# Side-chain swaps in a minibinder modelled against YvoA

The surface covered by the binder on YvoA, an HTH-type transcriptional repressor from Clostridia, comprises a largely hydrophobic sheet face, an exposed strand edge, and neighbouring loops and helices bearing charged groups. The 93-residue starting minibinder laid its first helix across the sheet and paired its own strand with the edge.

Target sequence: MSSLLASNHQPMYYQLKQLIIDQIQNRELKANDMLPTESEYCRKYGISKAPVRQALSELEAENYIYKIRGKGSFVLSGYIKQKGDCLRSFSEDIIAMGHKPGARLIEQKYVKADKETAKCLNIEDGDEVLKVVRLRYIDDEIYSINYSYFSEARFPKIGEVDFSAVSIMKEIQDRFHSDVTNATVVLEAVATTSEMAKYLERKVGSPLLQMNRTTYFRINQIEQPLEFVRVYFVPDKYKFEVNLTKK

Starting binder: SSSDEDLALLIAAAIAIMIDMKELGMINPEIMEKFRSVIRLAAESERSDDDDDDELSDELREQLQELLDAINRMFSGGDDSDAKMEVRFRFRS

In silico complex, binder last:
């Protein structure tokens, strides 16, 4: 291996750190495996001891490895994989498990807000909102349908977001230079209606999980409702996700 | 059967909350570990259909309740947190 750890504008210690993390996540380094010594890293990658020490120190501080005095550095069992998972979106989790996330835009149009939507978005009944309907998939199997309503008055040009993308939150965050500051969520078990049965490939009357969420961003130091969404989850698909985490 | 359907919906609810928290960037390692515990117990419950006394299902329900309590404590405490989340269940149809 010649100069693999060069040419990406990041410090050498950071490049080595990420390489070791990748080896742990790819199971090249398994729990309780002993890492190469500092000298071995220096020889293998042609770098000095200082960046190697810094990389290993940061890996230990972030709980990727542990040290036993006089013995060496070892991969910390299980914990690091789980910590890395909390930093990933659900779509990234699906990809990491070897599966394919998907989304399909069904409808995007301006409509007049009904009373519930207007209340949740803190606008007047009948005010114009952007309605977006999306299906969400794992391996081409539908697991939810999302009915989203956005206040364009507060969030100009929200309709220019690519709602056909698998993940849209990053683009929204970048466009408005903000993050989610608040969310209110109400979950309710409901029966599949005739309309929903067509999209979700389920029998009318079968149980679904309805999640109503209002999501807030901070704009000009004021917390503003961005979105009111009704999500209908197919509970049977969660058995698939449960099985994927066993290994 | 009705008890099994209620448990399946509670597991679905935990997973839905996890999905939502991850999409919103509101999840942290402590909460994620509690989700992982629920998911592991759910996977074990699926394999042990031979156990009719539901001891594993009872443990799963307990872990789920602890997870929901932890979420509500984290986001209702009024600490220096920059983010809030309020979760309510309405399991009446």
């Amino acid at each position: 291996m010649s100069s693999l750890l060069a040419s990406n504008h990041q410090p050498m210690y950071y490049q080595l750190k990420q390489l070791i993390i990748d080896q742990i996540q790819n199971r090249e380094l398994k729990a309780n495996d002993m890492l190469p010594t500092e000298s071995e890293y220096c020889r293998k990658y042609g770098i000095s001891k200082a960046p190697v020490r810094q990389a290993l120190s940061e890996l230990e501080a972030e709980n990727y490895i542990y040290k036993i005095r006089g013995k060496g550095s070892f991969v910390l069992s299980g914990y690091i994989k789980q910590k890395g998972d909390c930093l990933r979106s659900f779509s990234e989790d699906i990809i990491a498990m070897g599966h394919k996330p998907g989304a399909r835009l069904i409808e995007q149009k301006y409509v007049k807000a009904d009373k519930e939507t207007a209340k949740c978005l803190n606008i007047e009944d009948g005010d114009e909102v952007l309605k977006v309907v999306r299906l969400r998939y794992i391996d081409d199997e539908i697991y939810s349908i999302n009915y989203s309503y956005f206040s364009e008055a507060r969030f100009p040009k929200i309709g220019e977001v690519d709602f056909s993308a698998v993940s849209i939150m990053k683009e929204i965050q970048d466009r408005f230079h903000s993050d989610v500051t608040n969310a209110t969520v109400v979950l309710e078990a409901v029966a599949t209606t005739s309309e929903m049965a067509k999209y979700l490939e389920r029998k009318v009357g079968s149980p679904l999980l309805q999640m109503n969420r209002t999501t807030y961003f901070r704009i000009n130091q004021i917390e503003q409702p961005l979105e009111f969404v009704r999500v209908y989850f197919v509970p049977d698909k969660y058995k698939f996700e449960v099985n994927l985490t066993k290994k | 059967s009705s008890s099994d359907e209620d448990l399946a919906l509670l597991i679905a609810a935990a997973i839905a909350i996890m999905i939502d928290m991850k999409e919103l960037g509101m999840i942290n390692p402590e909460i994620m570990e509690k989700f992982r515990s629920v998911i592991r117990l759910a996977a074990e419950s699926e394999r042990s259909d031979d156990d009719d006394d539901d001891e594993l299902s009872d443990e799963l329900r307990e872990q789920l309740q602890e997870l929901l309590d932890a979420i509500n404590r984290m986001f209702s405490g009024g600490d220096d947190s920059d983010a809030k989340m309020e979760v309510r269940f309405r399991f009446r149809s």

Every structure and binding effect described here was predicted by computation, not measured. Each trial was made from, and compared with, the current lead, initially the starting binder. Residues belong to the binder unless assigned to the target.

## 1. R36->K and K84->E

R36 lay against target Q82 and hydrogen-bonded to its backbone, while K84 paired, backbone to backbone, with target T181 and A183. Predicted binding was reduced. The variant could not be placed reliably, leaving the cause unresolved.

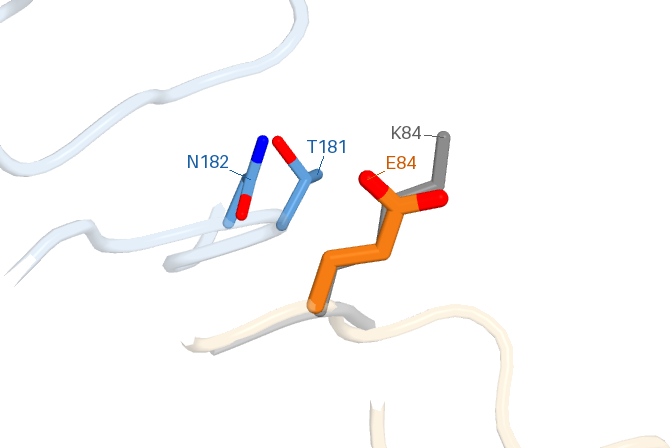
K84->E beside target T181 and N182, with the old side chain gray, the new one orange and target residues blue. Throughout, dashed lines are the polar contacts of just the one model drawn; the text counts only contacts that most of the models share.

## 2. K84->R and R88->E

Both positions joined the strand pairing, R88 with target V185 and L187. Predicted binding was essentially unchanged, and the lead was kept. The binding geometry was uncertain, though backbone hydrogen bonds can in principle tolerate different side chains.

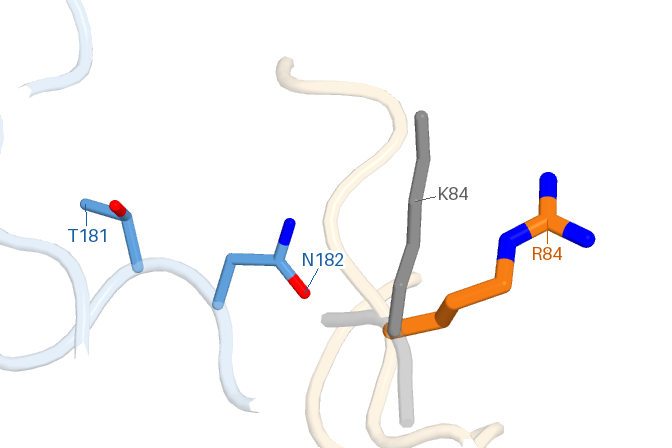
K84->R beside target T181 and N182.

## 3. A16->W

A16, in the first helix, rested on target F233. Predicted affinity decreased. No dependable complex emerged; a bulky indole probably could not fit where a methyl group met the sheet.

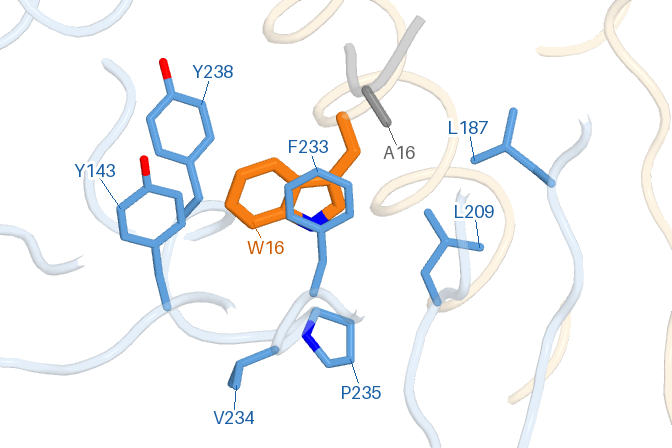
A16->W among target L187, L209, F233 and Y238.

## 4. M18->Y and A83->K

M18, in the first helix, grazed target F90, and loop residue A83 grazed target T181. The predicted effect was strongly positive, and this variant became the current lead. Y18 settled against target F90 and L244 and hydrogen-bonded to target D93, while K83 formed a salt bridge with target D179. An aromatic ring with a polar tip and a complementary charge plausibly outweighed contacts lost at M85 and R90, but their shares could not be separated.

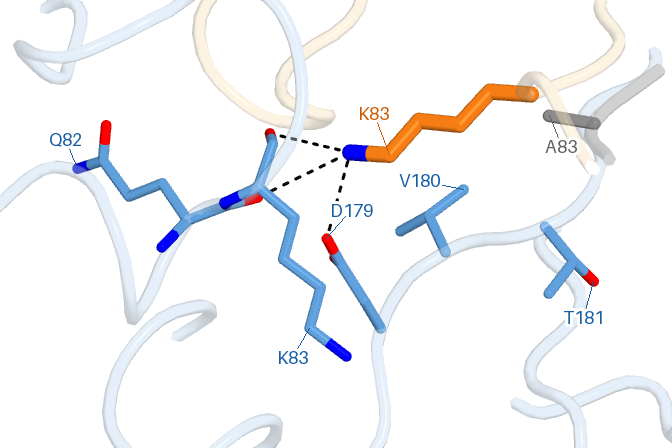
A83->K near target D179, V180 and T181.

## 5. Y18->F, K22->F, L24->K and A43->H

Y18 engaged target F90, L244 and D93; K22 lay along target S89 and F90 and was salt-bridged to D93. L24 touched target V180 and R213, and A43 had no steady partner. This was a much poorer predicted binder, with no trustworthy placement. Removing both polar partners of target D93 may have hurt, as may putting lysine near target R213.

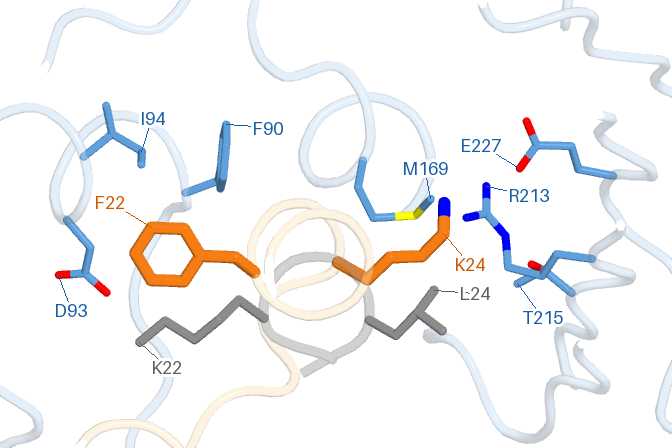
K22->F and L24->K with target F90, D93, M169 and R213.

## 6. I27->K and E46->P

Loop residue I27 touched target C86, and E46, in the second helix, formed a salt bridge with target K239. The predicted effect was negative. K27 still reached target C86 and added L87, and R90 regained a salt bridge to target E188, but P46 had no stable contact. The lost charge pair or helix disruption by proline could explain the decline.

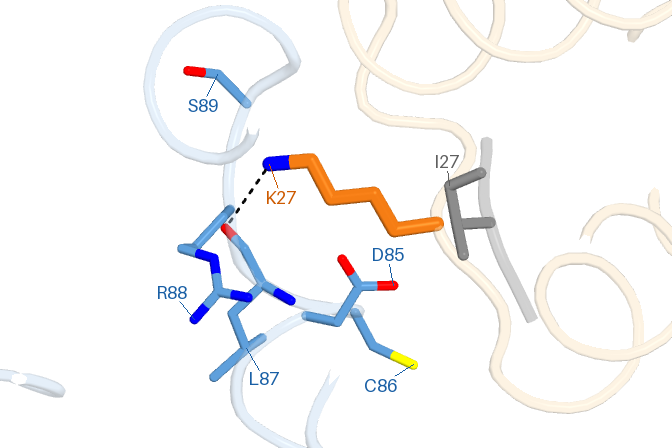
I27->K beside target C86 and L87.

## 7. A16->W and M26->L

A16 sat against target F233, while loop residue M26 only brushed target V180 and A183. Predicted affinity decreased sharply, and the complex was poorly defined. Crowding by tryptophan was again plausible, although M26->L may have contributed.

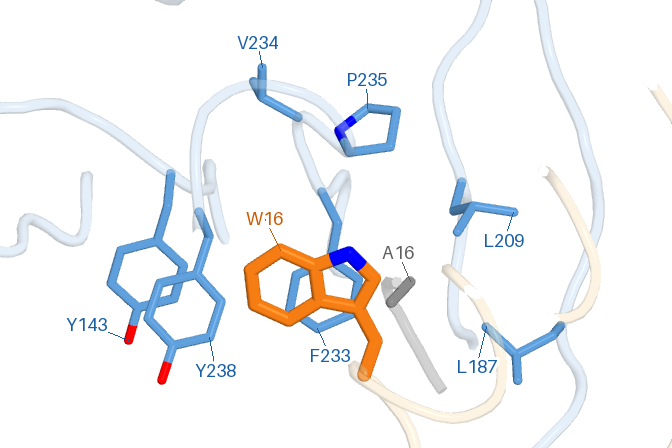
A16->W near target Y143, F233 and P235.

## 8. P29->E and K83->D

P29, in the second helix, had no consistent contact, whereas K83 paired with target D179. Predicted binding was greatly reduced. The binder shifted, with E29 skimming target C86 and D83 lying near the like-charged target E223. Y18 lost target F90 and D93, and K84 its backbone bond to target T181. Reversing a charge in acidic surroundings was a likely cause.

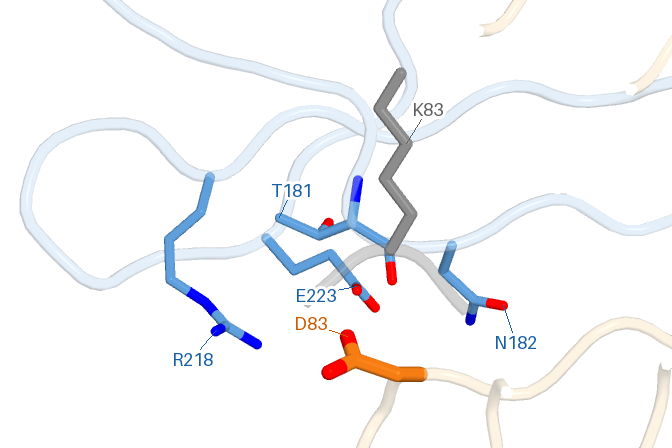
K83->D near target T181, R218 and E223, with the old binder superimposed on the new pose.

## 9. K22->Y and I39->L

K22 contacted target S89, F90 and D93, and I39, in the second helix, leaned on target V242. The predicted effect was strongly negative. No convincing arrangement was found, but tyrosine's inability to form the salt bridge seemed a likelier cause than the conservative leucine swap.

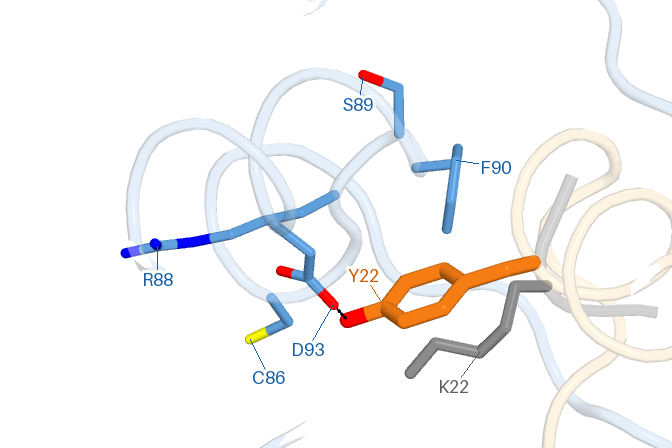
K22->Y beside target S89, F90 and D93.

## 10. L9->Y, I15->W, I19->F and K22->R

Along the first helix, L9 touched target P207 and P235, I15 target Y238, I19 target F90 and Y143, and K22 target S89, F90 and D93. The result was a far poorer predicted binder. Y9 met target A189 and P207, W15 hydrogen-bonded to the backbone of target Y238, and F19 reached target F90 and F240. R22 kept the salt bridge without lysine's packing, while Y18 lost target F90 and I27 lost target C86. The added bulk may have unsettled the helix despite making new contacts.

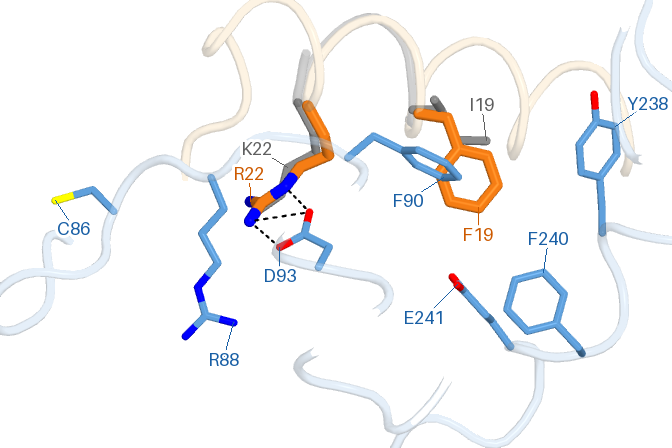
K22->R and I19->F among target F90, D93, Y238 and F240.

## 11. K22->R, R36->L, E46->Q and R90->I

K22 and E46 formed salt bridges with target D93 and K239, respectively. R36 brushed target T245 and K246, and R90 touched target V186 and bonded to the backbone of target L187. Predicted affinity fell steeply. The binder's position was unresolved, so no swap could be singled out, although arginine at 22 had now appeared in another unfavourable combination.

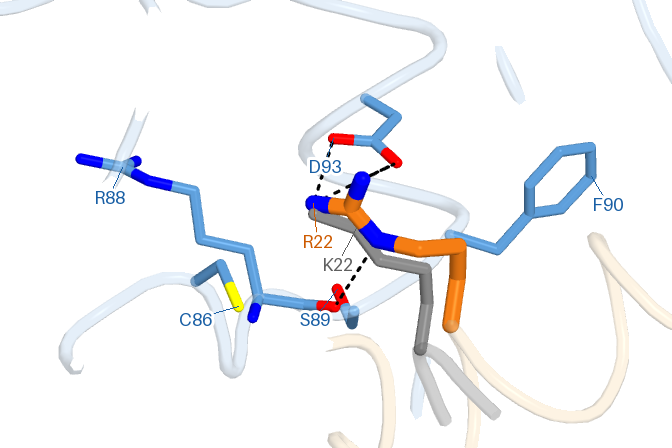
K22->R near target R88, F90 and D93.

## 12. D20->T

D20, in the first helix, lay against target M211 and R213, forming a salt bridge with the latter. Predicted binding improved, making this the current lead. T20 hydrogen-bonded to target R213 and stayed against it. Elsewhere, P29 reached target Y79 and R90 engaged target E188, while L24 lost target R213. Threonine probably supplied a polar partner without the cost of partly burying a carboxylate against a hydrophobic sheet.

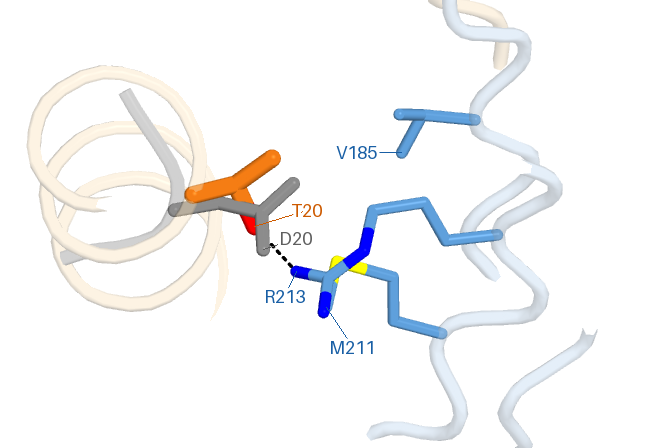
D20->T beside target V185, M211 and R213.

## 13. E30->Y, E33->I, R36->Y and K83->F

In the second helix, E30 had no regular partner, and E33 and R36 skimmed target Q82; K83 paired with target D179. Predicted binding was much reduced. The binder moved, with F83 against target Y79, V180 and T181, Y36 grazing target L244, and Y30 and I33 unengaged. T20 no longer leaned on target R213. The new hydrophobic contacts apparently could not offset the displacement and the missing salt bridge.

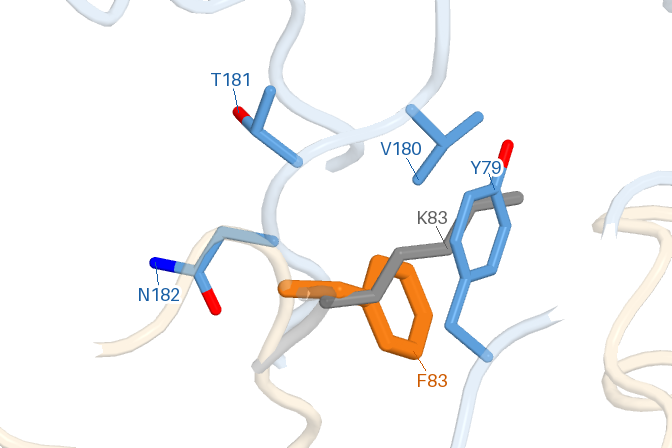
K83->F near target Y79, V180 and T181, with the old binder superimposed on the new pose.

## 14. A16->L, L24->F, E30->F and R90->Y

A16 touched target F233, L24 touched target V180, and E30 lacked a steady contact. R90 engaged target V186, L187 and E188, the last through a salt bridge. The predicted effect was heavily negative, and no credible complex resulted. Crowding at 16 or 24, or the removal of R90's charge, could each have contributed.

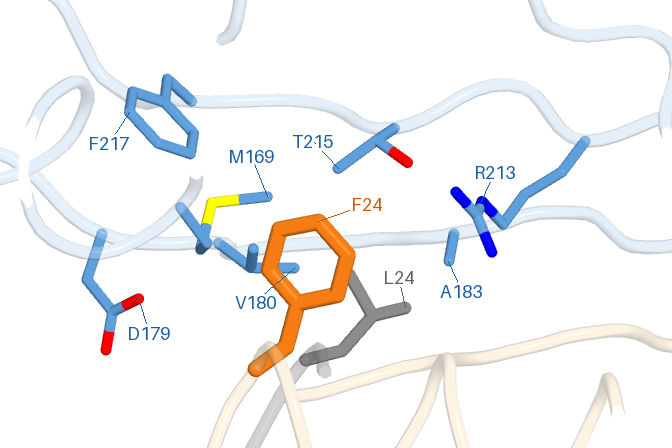
L24->F near target V180, R213 and F217, with the variant superimposed on the earlier design's pose.

## 15. L24->K

L24, at the end of the first helix, rested against target V180. This swap alone gave a much poorer predicted binder. Its placement was uncertain, but a positive charge probably suited neither the hydrophobic contact nor nearby target R213. The same swap may therefore explain much of the decline in trial 5.

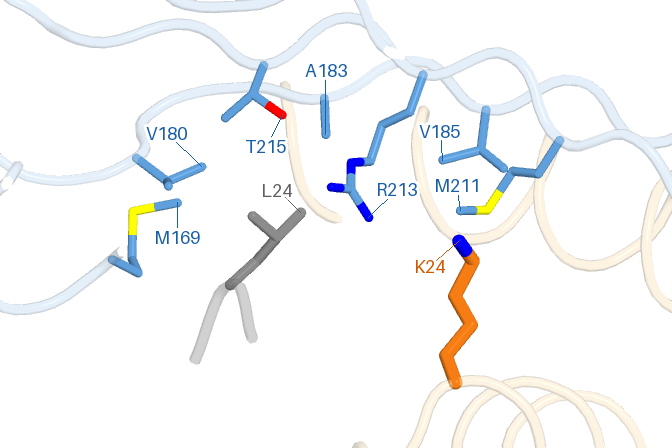
L24->K among target M169, V180 and R213, with the variant superimposed on the earlier design's pose.

## 16. A8->D, I39->F, D82->G and R88->V

A8 and D82 lightly touched target P235 and T181, respectively, and I39 leaned on target V242. R88 paired with the backbone of target V185 and L187 and contacted target V186. Predicted affinity increased, and the variant became the current lead. D8 met target P235 more fully, F39 and G82 only grazed their partners, and V88 retained the backbone pairing. The contacts did not clearly explain the gain, though valine's preference for strands may have helped.

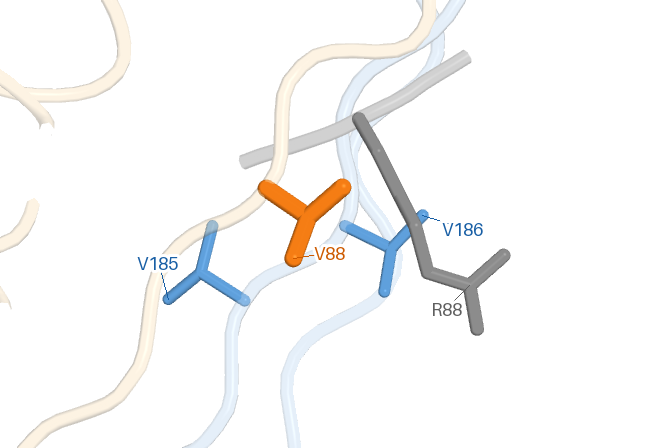
R88->V beside target V185 and V186.

## The resulting design

The best design overall came from trial 16 and carried A8->D, M18->Y, D20->T, I39->F, D82->G, A83->K and R88->V. It was a far better predicted binder than the start, with a confidently modelled interface.

Final binder: SSSDEDLDLLIAAAIAIYITMKELGMINPEIMEKFRSVFRLAAESERSDDDDDDELSDELREQLQELLDAINRMFSGGDDSGKKMEVVFRFRS

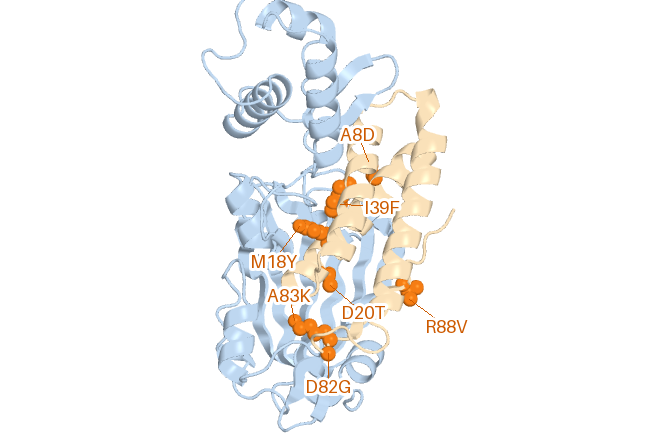
The final complex, with the target pale blue, the binder pale orange and side chains differing from the start as orange spheres.

## What the predictions favoured

On the target's sheet, the predictions favoured a close-fitting first helix: L9, A12 and A13 over target L209, I17 against target L187, and a small residue at 16 facing target F233. Single swaps supported neutral, polar threonine over aspartate at 20, beside target R213, and hydrophobic leucine over lysine at 24, against target V180.

Evidence elsewhere came from combined swaps. It favoured tyrosine at 18 and lysine at 22, each offering packing to target F90 and a polar group to target D93, and lysine at 83 opposite target D179. Binder residues 84 to 90 held the target's strand edge from T181 to L187 largely through backbone bonds, with valine accommodated at 88.

The predictions argued against bulk at 16, lysine at 24 and, less conclusively, replacing K22 or K83, placing proline in the second helix, or enlarging several helix side chains at once.